# Designing a minibinder against Methylobacterium PilZ

The surface covered by this binder is a stretch of β-strands and neighbouring loops on the pilus assembly protein PilZ from Methylobacterium. It mixes aromatic and aliphatic side chains with charged ones. The binder, 94 residues long, meets it with helices 3 and 4 and the loop between them.

Target sequence, possibly one domain of the protein: MPADGEAALTTPTGRRNAFRFGVIRFDSEPVGLECLVWELTGDGAILEIEPHSIAPNLFRLESADLSLDRACRVTGREGRKLTVQFGG

Starting binder: SEELKREAIRLFRKIAKYVSKKLSRALKAAAKALESGDVDVHWKAAKAFIAARDPNDPSNEEVGMLYGKAFDTNSPKDYRALIRALKRMLKAVQ

Predicted complex (target, then binder):
Amino acid sequence: MPADGEAALTTPTGRRNAFRFGVIRFDSEPVGLECLVWELTGDGAILEIEPHSIAPNLFRLESADLSLDRACRVTGREGRKLTVQFGG
Amino acid sequence: SEELKREAIRLFRKIAKYVSKKLSRALKAAAKALESGDVDVHWKAAKAFIAARDPNDPSNEEVGMLYGKAFDTNSPKDYRALIRALKRMLKAVQ
């Protein structure tokens, strides 16, 4: 009974549940803002930025834990929760 | 609703008695975050869940993700999903 042994016989290539820290960097904030990467897709992510902060629509997302260093465009925003699409 | 939120809080605190110290801290912080609605307490809870990740037990991460969604949306649907995952975790540790 292969209930949990790679149930789809493949692991999704773009991990749906990332649940790792990242840093958002942009021109006016080179130190960056802390964020949580909630979910990754092949072409984007769902992020939550640290409290009391605002991220611009264009930034670079970095996460050593996810081996991630991508340009991002915000395609959806609800408070501190951002849906982004990766560039290039 | 408030009733689903209270049930989630109760489950978090109950499970916290049966698990590792790292996961227990995350579960207790989540209960506090839901109880208060305080975004700074929430951020601490999210960090604690990430620290409590276990590659050999993905249920820790699943509960953390579902907690985060319930806190963000405060919707009955998301609380019910969180509660189902919490009940599964409670059965596994008892």
């Amino acid at each position: 009974m292969p209930a949990d042994g790679e149930a789809a016989l493949t692991t999704p290539t773009g991990r749906r549940n990332a649940f790792r820290f990242g840093v958002i960097r942009f021109d006016s904030e080179p130190v960056g803002l802390e964020c949580l990467v909630w979910e990754l897709t092949g072409d984007g992510a769902i992020l939550e930025i640290e409290p009391h902060s605002i991220a611009p629509n264009l930034f670079r997302l970095e996460s050593a834990d996810l081996s991630l260093d991508r340009a991002c465009r915000v395609t959806g925003r609800e408070g501190r929760k951002l849906t982004v699409q990766f560039g290039g | 609703s408030e009733e689903l939120k209270r049930e989630a809080i109760r489950l978090f605190r109950k499970i916290a008695k049966y698990v590792s110290k790292k996961l227990s801290r995350a579960l207790k912080a989540a209960a506090k975050a839901l109880e208060s609605g305080d975004v700074d307490v929430h951020w601490k809870a999210a960090k604690a869940f990430i620290a409590a990740r276990d590659p050999n037990d993905p249920s820790n991460e699943e509960v953390g993700m579902l907690y985060g969604k319930a806190f963000d949306t405060n919707s009955p649907k998301d609380y019910r999903a969180l509660i189902r995952a919490l009940k599964r975790m409670l059965k596994a540790v008892q």

Nothing here is measured experimentally: all structures and binding outcomes are computed predictions. In each round, a script mutates the incumbent, the best design so far, and the result is compared with it. Mutations always refer to the binder.

## Around the target's Phe19 and Arg20

Round 1. Is E61R, in helix 4, something I'd regret ordering?

Prediction: Probably; binding gets worse. Glu61 rests on the target's Phe19 and forms a salt bridge with its Arg20. Arginine gives up both, pairing instead with the target's Glu6 and hydrogen-bonding to the backbone of Asn17 and Ala18. It also puts a positive charge near Arg20, which plausibly outweighs those gains. The starting design remains the incumbent.

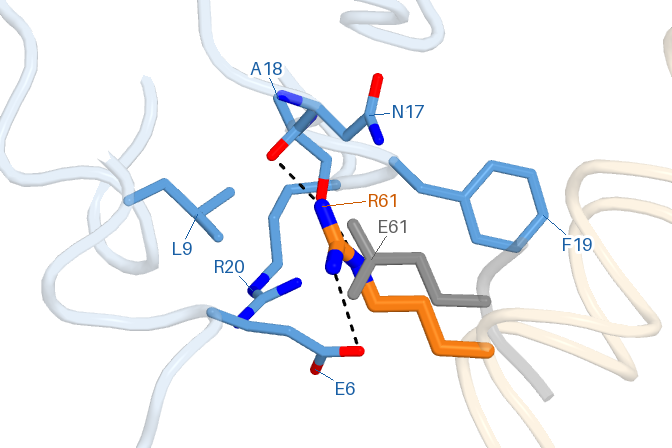
E61R beside the target's Glu6, Asn17, Ala18, Phe19 and Arg20, with the old side chain gray, the new one orange and target residues blue. These views use one predicted model apiece and draw its polar contacts as dashes; some don't hold up in repeat predictions, and the text doesn't count them.

Round 2. Is F49M, in helix 3, harmful or helpful?

Prediction: Neither, apparently. Phe49 lies against the target's Phe19, while methionine only grazes it. This aromatic pairing seems dispensable when another hydrophobic side chain takes its place. With no gain, the incumbent stays.

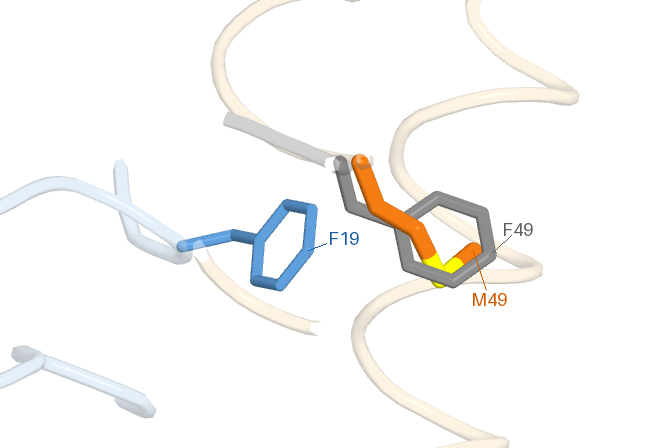
F49M with the target's Phe19.

Round 3. How would R53N/D72A change the binder's engagement with the target?

Prediction: It leaves engagement about the same. In the loop, Arg53 leans on the target's Arg20 despite their like charges; asparagine just brushes Arg20 and Phe19. In helix 4, alanine removes Asp72's salt bridge to the target's Lys81. Either both changes matter little, or relieved repulsion offsets the lost attraction. Neither is kept.

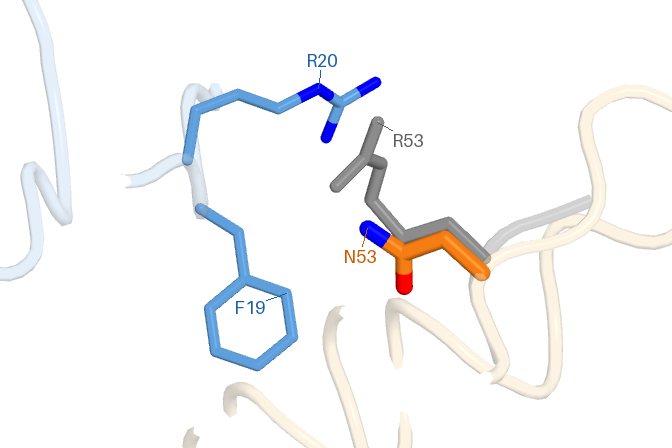
R53N with the target's Phe19 and Arg20.

Round 4. Would I regret ordering F49K/I50M?

Prediction: Probably; binding weakens. In helix 3, Ile50 nestles among the target's Phe19, Arg20, Phe21 and Leu36, whereas methionine reaches only Arg20 and Phe21. Lys49 still touches Phe19 but brings a charge to a hydrophobic spot, and the binder's Glu61 slips off that ring. Either mutation could be responsible, and both are dropped.

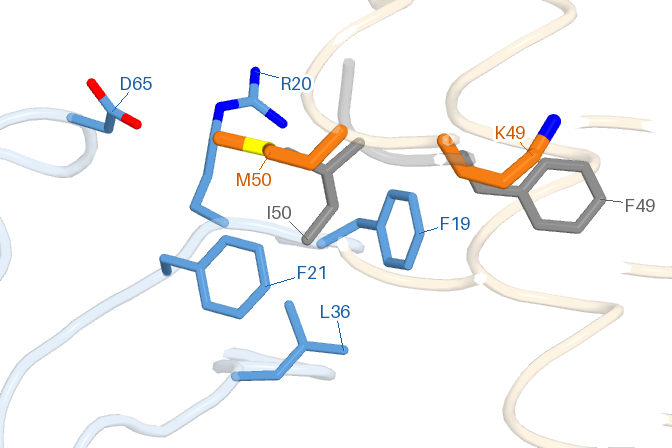
F49K/I50M with the target's Phe19, Arg20, Phe21 and Leu36.

Round 5. Does I50F help or harm?

Prediction: Neither, it seems. Phenylalanine keeps isoleucine's contacts with the target's Arg20 and Phe21 and loses those with Phe19 and Leu36. Its broad ring may compensate, but the result cautions against blaming round 4 on those same losses. Ile50 stays.

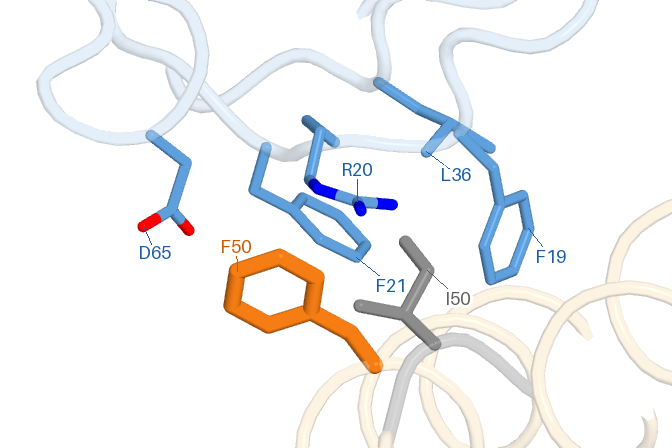
I50F with the target's Phe19, Arg20, Phe21 and Leu36.

Round 6. What would E61Q/G64A, both in helix 4, do to engagement?

Prediction: Engagement is essentially unchanged. Gln61 gives up the salt bridge to the target's Arg20 but stays on Phe19 and hydrogen-bonds to the backbone of Ala18. Ala64 adds a methyl group against Phe19, which glycine hardly reaches. In this combination at least, a neutral residue at 61 appears acceptable. The incumbent holds.

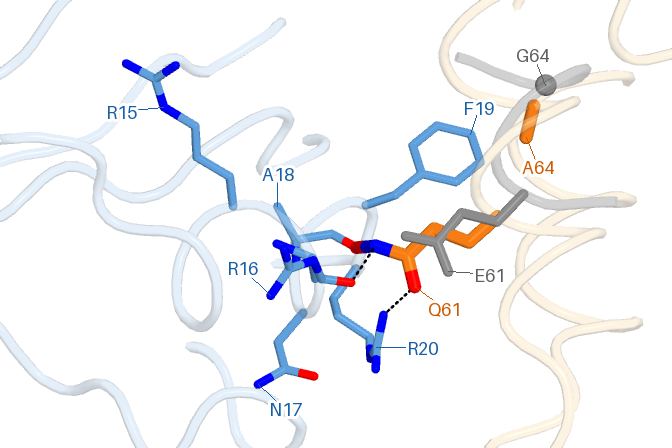
E61Q/G64A with the target's Asn17, Ala18, Phe19 and Arg20.

## Along helix 3 and into the loop

Round 7. Is D40L an order I'd regret?

Prediction: Not really; binding is about the same. Near the start of helix 3, Asp40 hydrogen-bonds to His52 in a target loop. Leucine cannot do that and settles against the neighbouring Pro51 instead. The polar and nonpolar contacts look roughly interchangeable here, and Asp40 is retained.

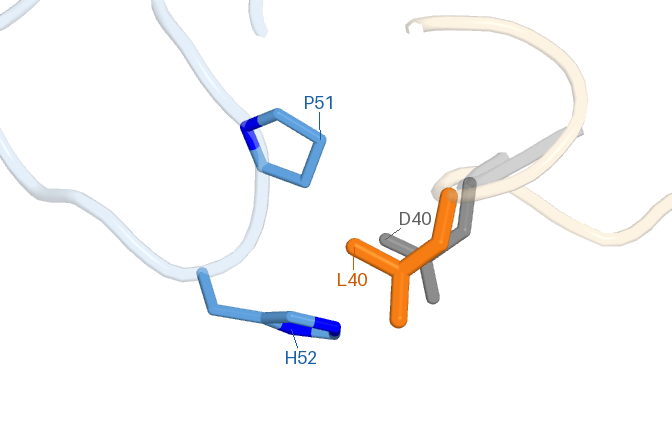
D40L with the target's Pro51 and His52.

Round 8. Is V39K/H42N harmful or helpful?

Prediction: Harmful, apparently. Val39 sits on the target's Pro51, and His42 hydrogen-bonds to its Glu48. Their replacements make only glancing contact, Lys39 with Glu48 and Arg80, and Asn42 with Trp38 and Glu48.

The effects spread: the binder's Asp40 trades the target's His52 for a salt bridge to Arg80, and its Trp43 loses a hydrogen bond to the target's Glu34. This suggests that helix 3 sits differently, though neither mutation can be singled out. Both are discarded.

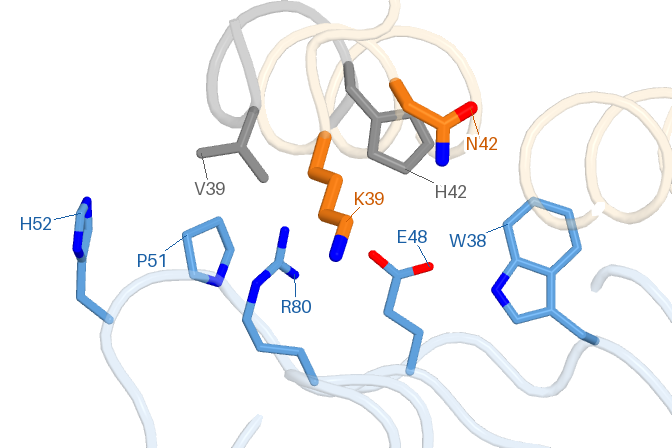
V39K/H42N with the target's Trp38, Glu48, Pro51, His52 and Arg80.

Round 9. How would A46G/R53K alter engagement?

Prediction: It weakens engagement severely. In the incumbent, Ala46 in mid-helix 3 lightly touches the target's Phe19 and Leu36, and Arg53 lies against its Arg20. The mutant cannot be placed reliably on the target, so there are no new contacts to read. Lysine preserves the charge, while glycine removes a methyl group and tends to destabilize helices, making it the likelier culprit. The incumbent stands.

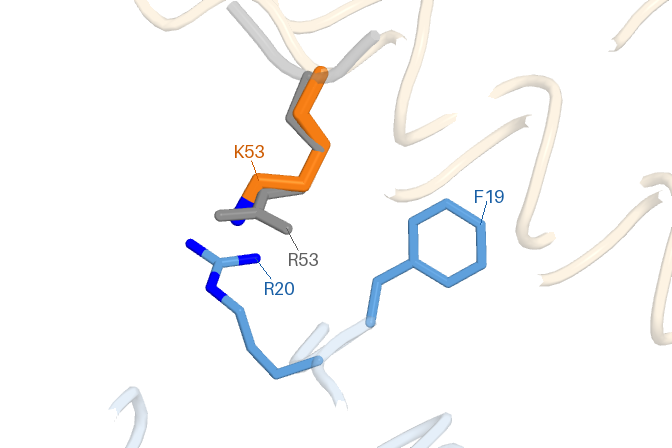
R53K with the target's Phe19 and Arg20.

Round 10. Would I regret ordering R53A?

Prediction: Not really; binding barely moves. Alanine has no lasting contact with the target, so both the packing against its Arg20 and the charge repulsion disappear. The two may roughly cancel. Arg53 stays, though it appears to contribute little overall.

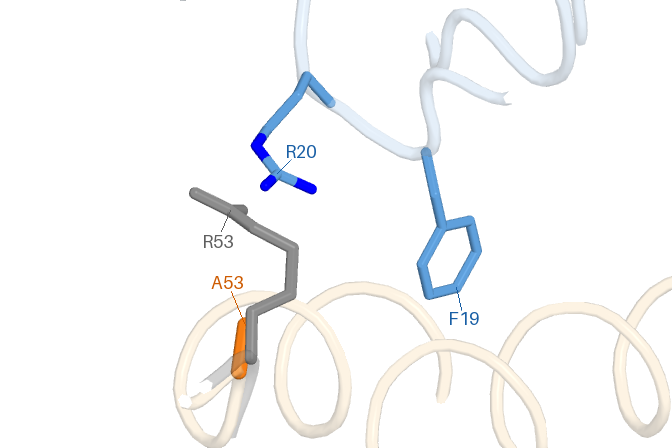
R53A with the target's Phe19 and Arg20.

Round 11. Is I50L helpful or harmful?

Prediction: Harmful, apparently. Leucine keeps the target's Phe19, Arg20 and Phe21 but misses Leu36. That loss alone is no explanation, since phenylalanine also misses Leu36 without a predicted penalty. Finer details of shape may matter, as leucine branches farther from the backbone than isoleucine. Ile50 remains.

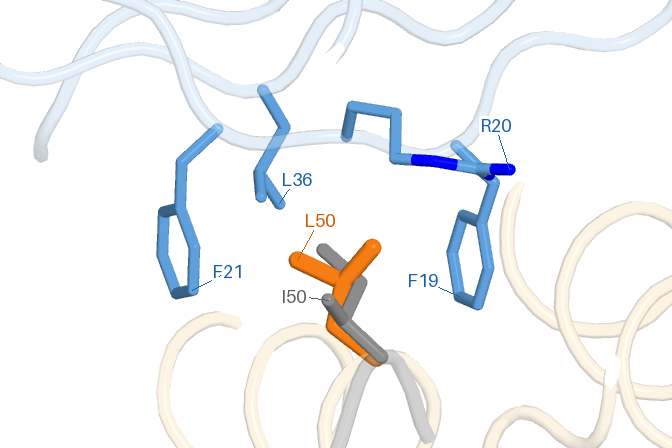
I50L with the target's Phe19, Arg20, Phe21 and Leu36.

## Facing the target's Pro51 and Arg20

Round 12. How would V39T/E61K change engagement?

Prediction: It weakens engagement sharply. No trustworthy bound arrangement emerges, so only the old contacts can guide us. Threonine puts a hydroxyl where Val39 meets the target's Pro51, and lysine reverses the charge that pairs with its Arg20. The reversal echoes round 1, but threonine may share the blame. Neither is adopted.

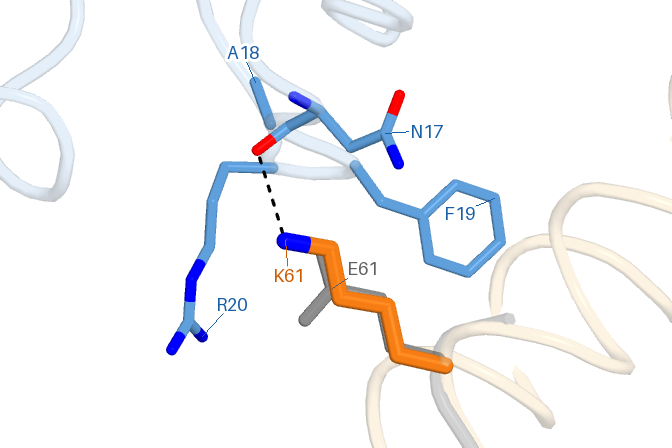
E61K with the target's Asn17, Ala18, Phe19 and Arg20.

Round 13. Is R53K by itself something I'd regret ordering?

Prediction: Not really; binding is much the same. Lysine exchanges arginine's packing on the target's Arg20 for a hydrogen bond to the Phe19 backbone, and the like charges remain close. The incumbent stays. This points to A46G, alone or in combination with lysine, as the source of trouble in round 9.

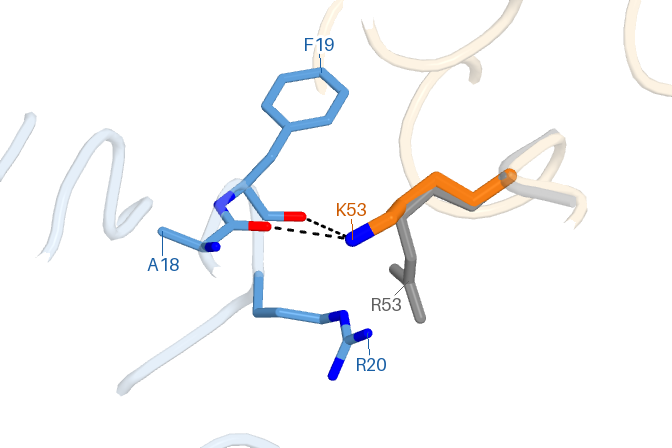
R53K with the target's Ala18, Phe19 and Arg20.

## The strands bearing Leu36, Trp38 and Glu48

Round 14. Is W43Y/A48L, in helix 3, harmful or helpful?

Prediction: Helpful, apparently. Trp43 spreads across the target's Glu34, Cys35, Leu36, Glu48, Ile49, Glu50 and Pro51. The smaller tyrosine no longer packs against Glu34 or Cys35, but keeps the rest and still hydrogen-bonds to Glu34. The binder's Val39 now reaches the target's Arg80, and its Ala46 reaches Trp38, perhaps because the helix seats more closely.

Binder position 48 has no persistent target contact as either alanine or leucine, although leucine could act through the binder's own fold. The credit therefore belongs to the pair, and W43Y/A48L becomes the incumbent.

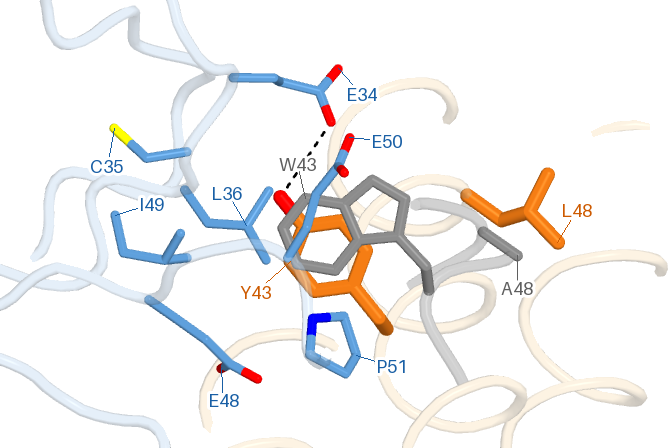
W43Y/A48L with the target's Glu34, Cys35, Leu36, Glu48, Ile49, Glu50 and Pro51.

Round 15. What would A46K/G64N do to engagement?

Prediction: It weakens engagement greatly. Lys46 keeps alanine's contact with the target's Trp38 and forms a salt bridge with Glu48, but also approaches the positive Arg80. Asn64 presses on the target's Phe19 and Trp38, which glycine only skims. The binder's His42 and Tyr43 lose their hydrogen bonds, and its Val39 leaves the target's Arg80.

Burying charged and polar groups against aromatic rings may cost more than the salt bridge returns. The mutations cannot be judged separately, and both are dropped.

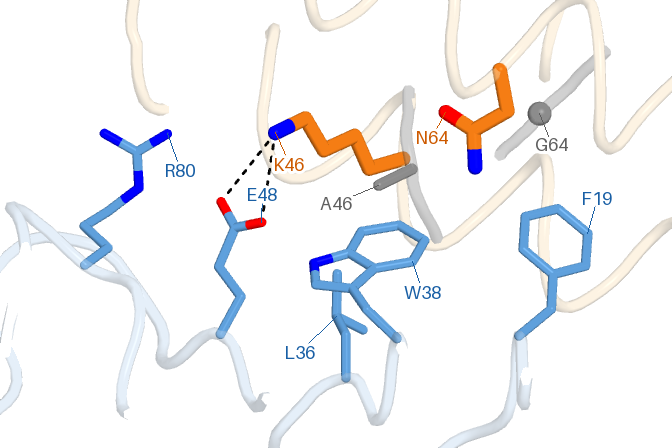
A46K/G64N with the target's Phe19, Leu36, Trp38, Glu48 and Arg80.

Round 16. Is A46L something I'd regret ordering?

Prediction: No, it improves binding. Alanine touches the target's Trp38, while leucine spans both Trp38 and Leu36, probably filling hydrophobic space that a methyl group leaves open. The predicted gain comes even though the binder's Asp72 nears the target's like-charged Glu48, and the hydrogen bonds from His42 to the target's Glu48 and from Tyr43 to its Glu34 vanish. Losing those bonds is thus unlikely to explain round 15 alone. A46L joins W43Y/A48L in the incumbent.

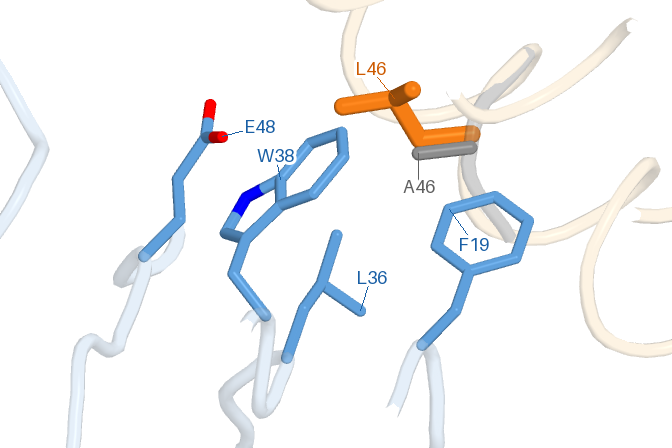
A46L with the target's Phe19, Leu36, Trp38 and Glu48.

## Helix 4 and the target's Arg80 and Lys81

Round 17. Is P58Y/D72Y harmful or helpful?

Prediction: Very harmful, apparently. In this incumbent, Asp72 forms salt bridges with the target's Arg80 and Lys81; tyrosine merely rests against Lys81. The binder's Tyr43 regains its hydrogen bond to the target's Glu34 but loses Ile49. Position 58, in helix 4, makes no lasting target contact before or after, though replacing proline could alter the backbone.

The lost salt bridges may matter, but round 3 removes Asp72 from the starting design with little predicted effect, so the contacts do not settle the cause. Neither mutation is kept.

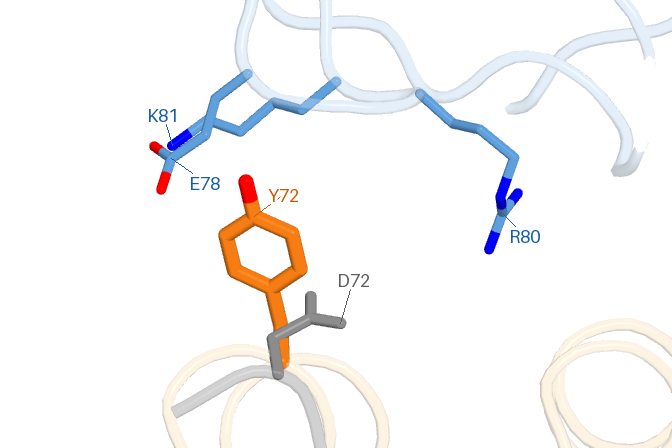
D72Y with the target's Glu78, Arg80 and Lys81.

## The whole interface

The best design is the round 16 incumbent, carrying W43Y/A46L/A48L. It is predicted to bind far better than the start, with a confidently modelled interface.

Final binder: SEELKREAIRLFRKIAKYVSKKLSRALKAAAKALESGDVDVHYKALKLFIAARDPNDPSNEEVGMLYGKAFDTNSPKDYRALIRALKRMLKAVQ

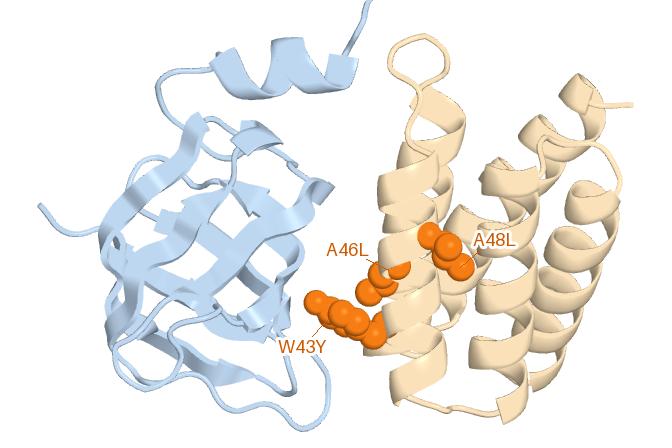
The final complex, with the target pale blue, the binder pale orange and side chains that differ from the start shown as orange spheres.

The predictions favor a hydrophobic ridge along binder helix 3. It has an aromatic residue at 43, best seen as tyrosine alongside Leu48, covering the target's Leu36 and Glu48 through Pro51. Leucine at 46 lies on the target's Leu36 and Trp38, the only gain traced to a single mutation. Isoleucine or phenylalanine suits 50, beside the target's Phe21, and phenylalanine or methionine suits 49, beside its Phe19. Val39 on the target's Pro51 and Met65 on its Phe19 and Trp38 extend this surface, though Met65 is untested.

Around that core, the favored design pairs Glu61 with the target's Arg20, Asp72 with its Arg80 and Lys81, and the untested Lys47 with its Glu34, while His42 hydrogen-bonds to its Arg80. Positions 40 and 53 tolerate the substitutions tried, as does 61 when glutamine accompanies Ala64.

The predictions argue against leucine at 50 and positive charge at 61. On the weaker evidence of paired mutations, they also discourage glycine or lysine at 46, polar replacements for Val39, and the combinations F49K/I50M and P58Y/D72Y. Above all, they favor well-fitted nonpolar side chains over the target's Leu36 and Trp38, even at the cost of a nearby hydrogen bond.